The target is a CYTH domain-containing protein from Prevotella.

Target sequence: MLKIKNNDYAFLKGIECRFWQVEENLYRLQTSFKEGLLGIGFKRYENSKTNEFLSDKVFITLSAEQIQSAFRRENYCNYQAGKYYLENIILEKNEIILSPELETKKKLGLHLYDDRRIHLPYDSFVNEVTDVWEERTPIEGFKFDVEPIVYLKKDGVWLVEL

Starting binder sequence: DLERAVAEVREQFGIKELPKEFWEQYGKQIKKFAKENADKPRRERRRAARELLMRLVARFLRENQ

Nothing here is measured in a laboratory: all structures and outcomes are computed predictions.

## Step 1: M54H

The binder's Met54, on helix 3, rests against target Trp20. When M54H is introduced into the starting design, predicted binding declines sharply. The variant has no reliable pose, so one can only infer that the flexible, nonpolar methionine matters in this setting. The starting sequence remains the working design.

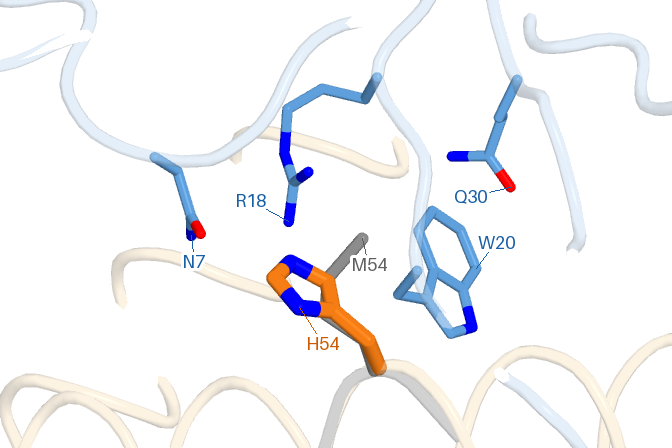
M54H, with the old side chain in gray, the new one in orange, and target Asn7, Arg18, Trp20 and Gln30 in blue. Throughout, dashed lines are the polar contacts of just the one model drawn; the description keeps to bonds found in a majority of the models.

## Step 2: G14Q

Gly14, in a binder loop, grazes target Asp56 and Lys57. Under the G14Q variant, interaction with the target is predicted to be disfavored. Gln14 lies against target Lys57, and helix 3 gains contacts with target Trp20, none of which explains the decline. The replacement is dropped.

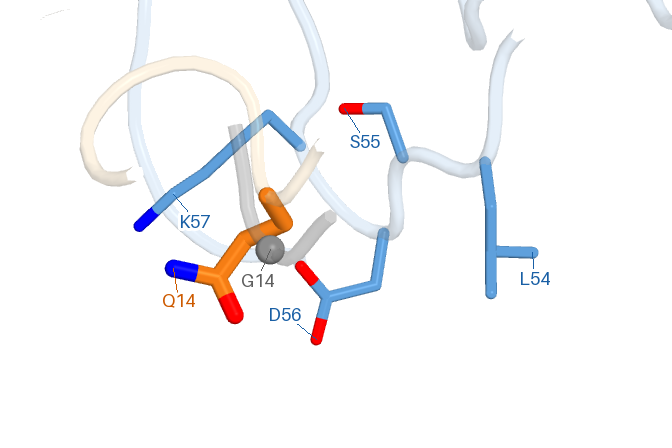
G14Q beside target Leu54, Ser55, Asp56 and Lys57.

## Step 3: D1N, G14N, P19L

In the binder's loops, Asp1 brushes target Arg117, Gly14 grazes target Asp56 and Lys57, and Pro19 leans on target Phe53. D1N, G14N and P19L, when placed in the working design, shift predicted binding very unfavorably. No dependable pose emerges. Losing glycine and proline may reshape the loop, but no single replacement can be blamed, and none is kept.

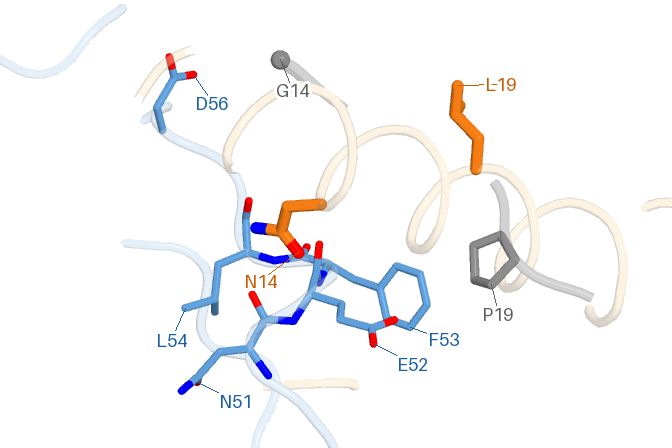
G14N and P19L laid onto the earlier pose, near target Glu52, Phe53 and Asp56.

## Step 4: F13E, P41G, A58F

Binder Phe13, on helix 1, nestles among target Trp20, Gln30 and Tyr45. Pro41 meets target Tyr113, and Ala58 meets target Arg28 and Tyr45. When F13E, P41G and A58F enter the working design, modelled binding declines steeply, and the set is discarded. The binder cannot be placed with confidence. A carboxylate among aromatic rings is one plausible cause.

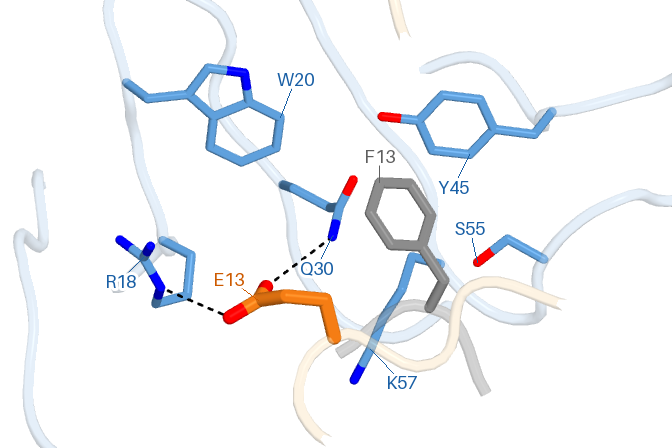
F13E among target Trp20, Gln30, Tyr45 and Ser55.

## Step 5: Q12H, M54L, Q65R

The backbone of binder Gln12 hydrogen-bonds to target Gln30, Met54 touches target Trp20, and the terminal Gln65 lies along target Glu46 to Ser48. Under the Q12H, M54L and Q65R variant, interaction is expected to be strongly disfavored. There is no trustworthy pose to show which change is responsible, and the working design stands.

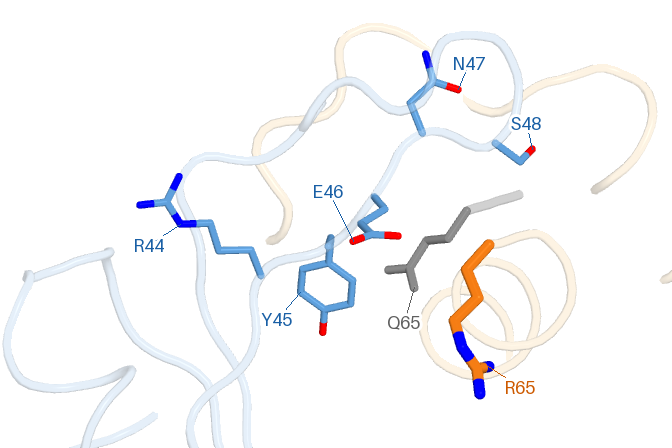
Q65R beside target Glu46, Asn47 and Ser48.

## Step 6: Q12D

Binder Gln12, on helix 1, holds target Gln30 through its backbone alone. Q12D, when placed in the working design, shifts predicted binding favorably. Asp12 keeps that bond and lies against target Arg18 in a salt bridge, the likely source of the gain. Binder Arg4 and Arg46 add contacts with target Asn88 and Glu87, respectively, while binder Pro41 and Gln65 lose some of theirs. Q12D is carried forward.

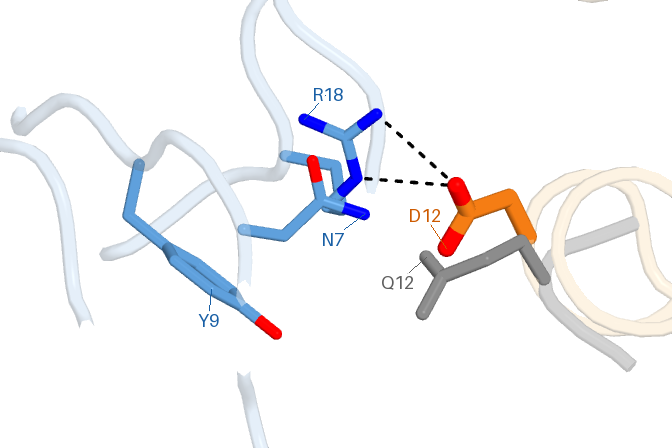
Q12D with target Asn7, Tyr9 and Arg18.

## Step 7: R43K

Binder Arg43, on helix 3, lies on target Tyr85 and pairs with target Glu101. When R43K is introduced, computed binding declines. Lys43 gives up both partners for a salt bridge with target Glu74. Positive charge alone seems insufficient, perhaps because arginine's longer reach and flat guanidinium serve ring and carboxylate together. Arg43 stays.

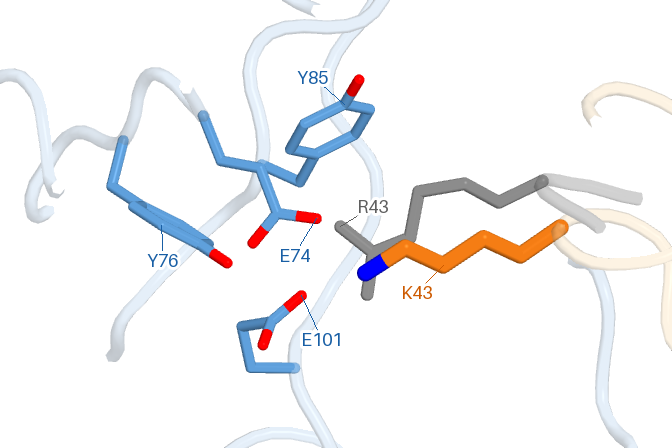
R43K among target Glu74, Tyr76, Tyr85 and Glu101.

## Step 8: D12W

Binder Asp12 forms a salt bridge with target Arg18. Under the D12W variant, interaction is predicted to be heavily disfavored. Trp12 rests against target Asn7 and Arg18 and keeps the backbone bond to target Gln30, but the charge pair is gone. Bulk apparently cannot stand in for it, and Asp12 is retained.

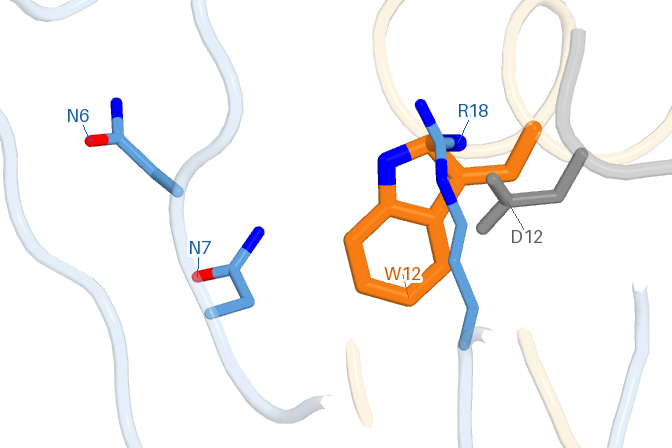
D12W beside target Asn6, Asn7 and Arg18.

## Step 9: F13Y, R42W, R46K

Binder Phe13 touches target Trp20, Gln30, Tyr45 and Ser55, while Arg42 and Arg46 on helix 3 both pair with target Glu87. F13Y, R42W and R46K, when placed in the working design, shift modelled binding far in the unfavorable direction.

Tyr13 hydrogen-bonds to target Trp20 but loses target Gln30 and Ser55. Trp42 trades its salt bridge for broader packing, and Lys46 keeps its salt bridge but sheds hydrogen bonds to target Glu87 and Asn88. Any of these losses could contribute, and the set is dropped.

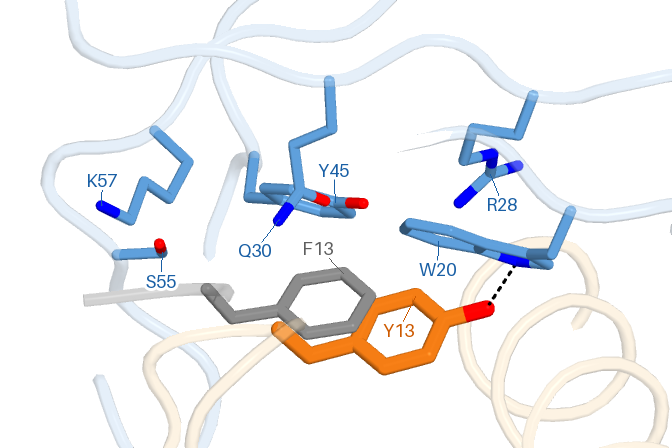
F13Y among target Trp20, Gln30, Tyr45 and Ser55.

## Step 10: F33R, P41S, R43K

Binder Phe33, on helix 2, and Pro41, in a loop, make no lasting target contact, whereas Arg43 holds target Tyr85 and Glu101. When F33R, P41S and R43K are introduced, predicted binding declines. Arg33 and Ser41 also stay off the target, and Lys43 turns to target Glu74 and Tyr76. As step 7 suggests, the lysine could account for the result by itself. The working design is unchanged.

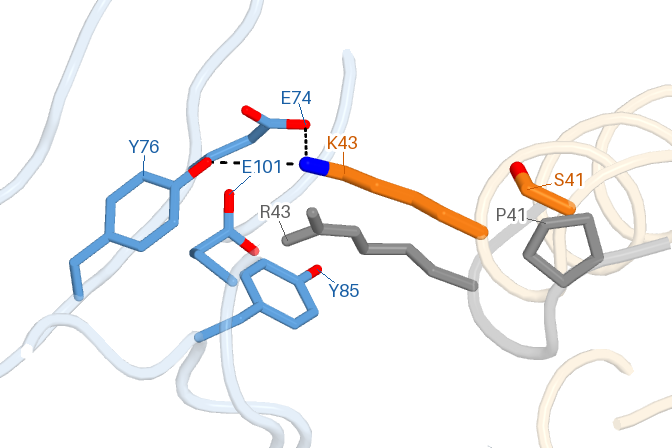
R43K and P41S, with target Glu74, Tyr76, Tyr85 and Glu101.

## Step 11: I15L, R43Y, R46N

Binder Ile15, in a loop, touches target Ser55. Arg43 engages target Tyr85 and Glu101, and Arg46 engages target Glu87 and Asn88. Under the I15L, R43Y and R46N variant, interaction is expected to be greatly disfavored. Leu15 preserves its contact, but Tyr43 finds no stable partner and Asn46 only skims target Arg117. The lost salt bridges are the likeliest cause, and nothing is kept.

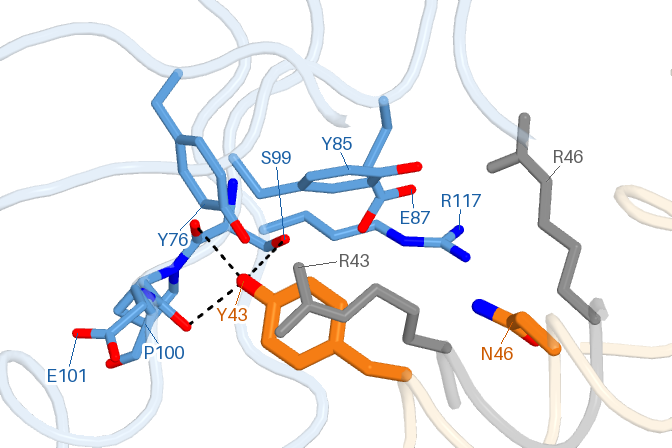
R43Y and R46N near target Tyr85, Glu87, Glu101 and Arg117.

## Step 12: R43N, R47M, Q65A

Binder Arg43 holds target Tyr85 and Glu101, Arg47 lies against the like-charged target Arg72, and Gln65 touches target Glu46. R43N, R47M and Q65A, when placed in the working design, shift computed binding very unfavorably and are set aside. The pose is uncertain, though removing positive charge from helix 3 plausibly spoils its match to the target's acidic residues.

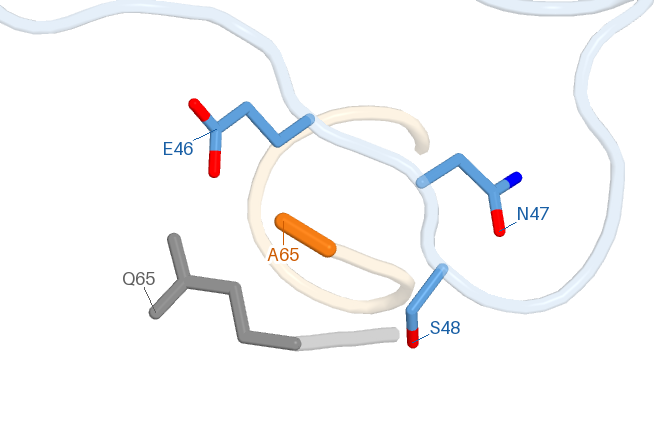
Q65A beside target Glu46, Asn47 and Ser48.

## Step 13: F13R, P19A, F60D

Binder Phe13 sits against target Trp20 and Tyr45, while Pro19 and Phe60 have no persistent target partner. When F13R, P19A and F60D are introduced, predicted binding falls sharply, and the working design stands. No credible pose results. A charge at position 13 may suit the aromatic site poorly, and the other replacements may disturb the binder's own fold.

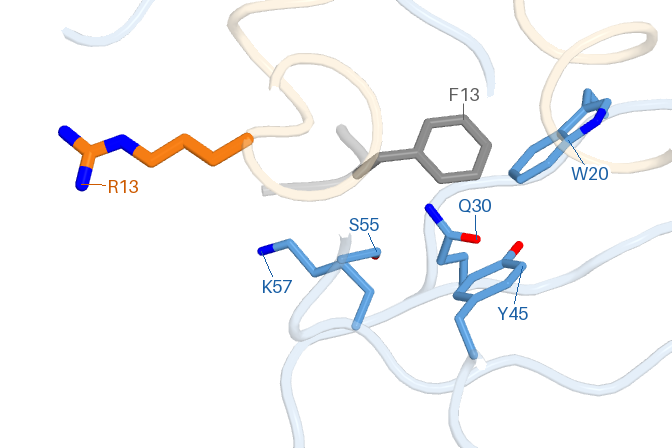
F13R laid onto the earlier pose, among target Trp20, Gln30, Tyr45 and Ser55.

## Step 14: F13M

Binder Phe13 contacts target Trp20, Gln30, Tyr45 and Ser55. Under the F13M variant, interaction is predicted to be strongly disfavored. Met13 still reaches the two aromatic residues and keeps a backbone bond to target Ser55, but no longer packs against that serine or target Gln30. This lone replacement suggests that the site rewards the ring's shape as well as its hydrophobicity. Phe13 stays.

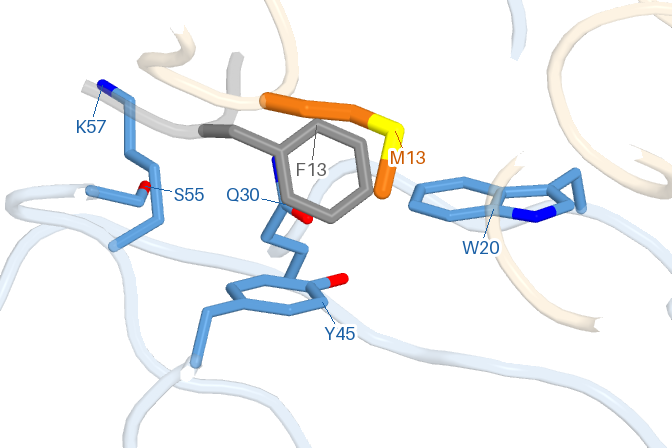
F13M among target Trp20, Gln30, Tyr45 and Ser55.

## Step 15: G14Q, P41S, M54H

Binder Gly14 lightly touches target Leu54, Asp56 and Lys57, Pro41 has no lasting partner, and Met54 rests on target Trp20. G14Q, P41S and M54H, when placed in the working design, shift predicted binding very favorably, and all three are carried forward.

The binder settles into a different pose. Gln14 lies against target Tyr45, Ser55 and Lys57 and hydrogen-bonds to the serine. Binder Phe13 leaves target Gln30 and Tyr45 for target Arg28 while keeping target Trp20, which binder His54 and Asp12 also touch. Binder Arg43 gains a hydrogen bond to target Tyr76, and Ser41 stays off the target.

G14Q and M54H each lower predicted binding alone in the starting design. The gain therefore probably depends on the combination, on the presence of Asp12, or on both, and no one replacement can be credited.

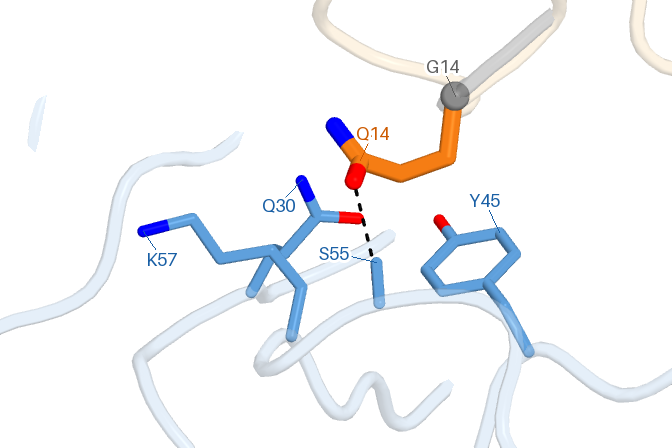
G14Q, with the old binder laid onto the new pose, beside target Gln30, Tyr45, Ser55 and Lys57.

## Step 16: R46N, R50K, H54Q

Along binder helix 3, Arg46 pairs with target Glu87, Arg50 hydrogen-bonds to target Asn7, and His54 touches target Trp20. When R46N, R50K and H54Q are introduced, modelled binding holds about steady. Lys50 and Gln54 preserve those contacts, although the lysine nears the like charge of target Arg18. Asn46 loses its salt bridge, perhaps tolerably because binder Arg4 also pairs with that glutamate. The set is not adopted.

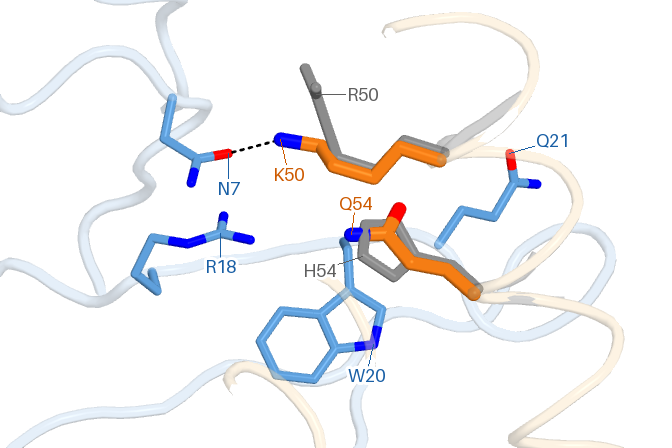
H54Q and R50K near target Asn7, Arg18, Trp20 and Gln21.

## Step 17: R4E, K16R, H54Q

Binder Arg4, on helix 1, bonds with target Glu87 and Asn88 close to target Arg117. Lys16, in a loop, has no regular partner, and His54 touches target Trp20. Under the R4E, K16R and H54Q variant, interaction is predicted to be disfavored.

Glu4 pairs with target Arg117 but faces the like charge of target Glu87. Arg16 gains a salt bridge with target Glu52, and Gln54 remains on the tryptophan. The charge reversal is the likeliest cost, though it is not tested alone, and the set is dropped.

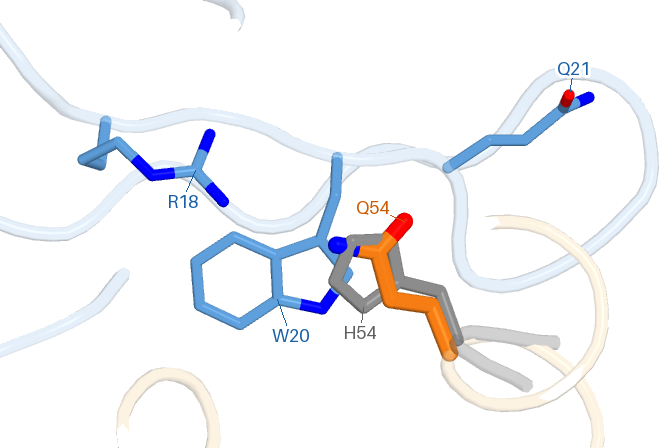
H54Q beside target Arg18, Trp20 and Gln21.

## The final design

The best design is that of step 15. It carries Q12D, G14Q, P41S and M54H, has a confidently modelled interface, and is predicted to bind far better than the start.

Final sequence: DLERAVAEVREDFQIKELPKEFWEQYGKQIKKFAKENADKSRRERRRAARELLHRLVARFLRENQ

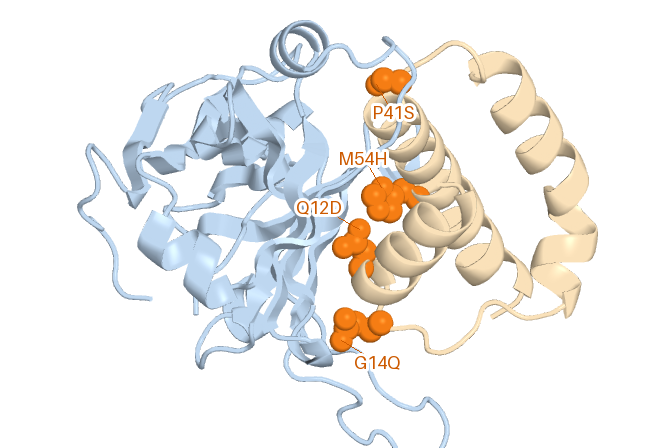
The whole final complex, with the target in pale blue, the binder in pale orange and the side chains that differ from the start as orange spheres.

## What the target wants

On binder helix 1, the predictions favor aspartate at position 12, opposite target Arg18, and phenylalanine at 13, against target Trp20. On helix 3 they favor arginine at 43, spanning target Tyr85 and Glu101. Single replacements support all three choices, and argue against tryptophan at 12, methionine at 13 and lysine at 43. Combined replacements also caution, less directly, against a charge or hydroxyl at 13 and an acid at 4, where arginine meets target Glu87.

Glutamine at binder position 14, reaching target Tyr45 and Ser55, and histidine at 54, on target Trp20, are favored together in a design that also has Asp12 and Ser41. In that setting, positions 46, 50 and 54 appear to accept some other polar side chains. Overall, the predictions favor close packing around target Trp20, with binder arginines facing the target's acidic residues.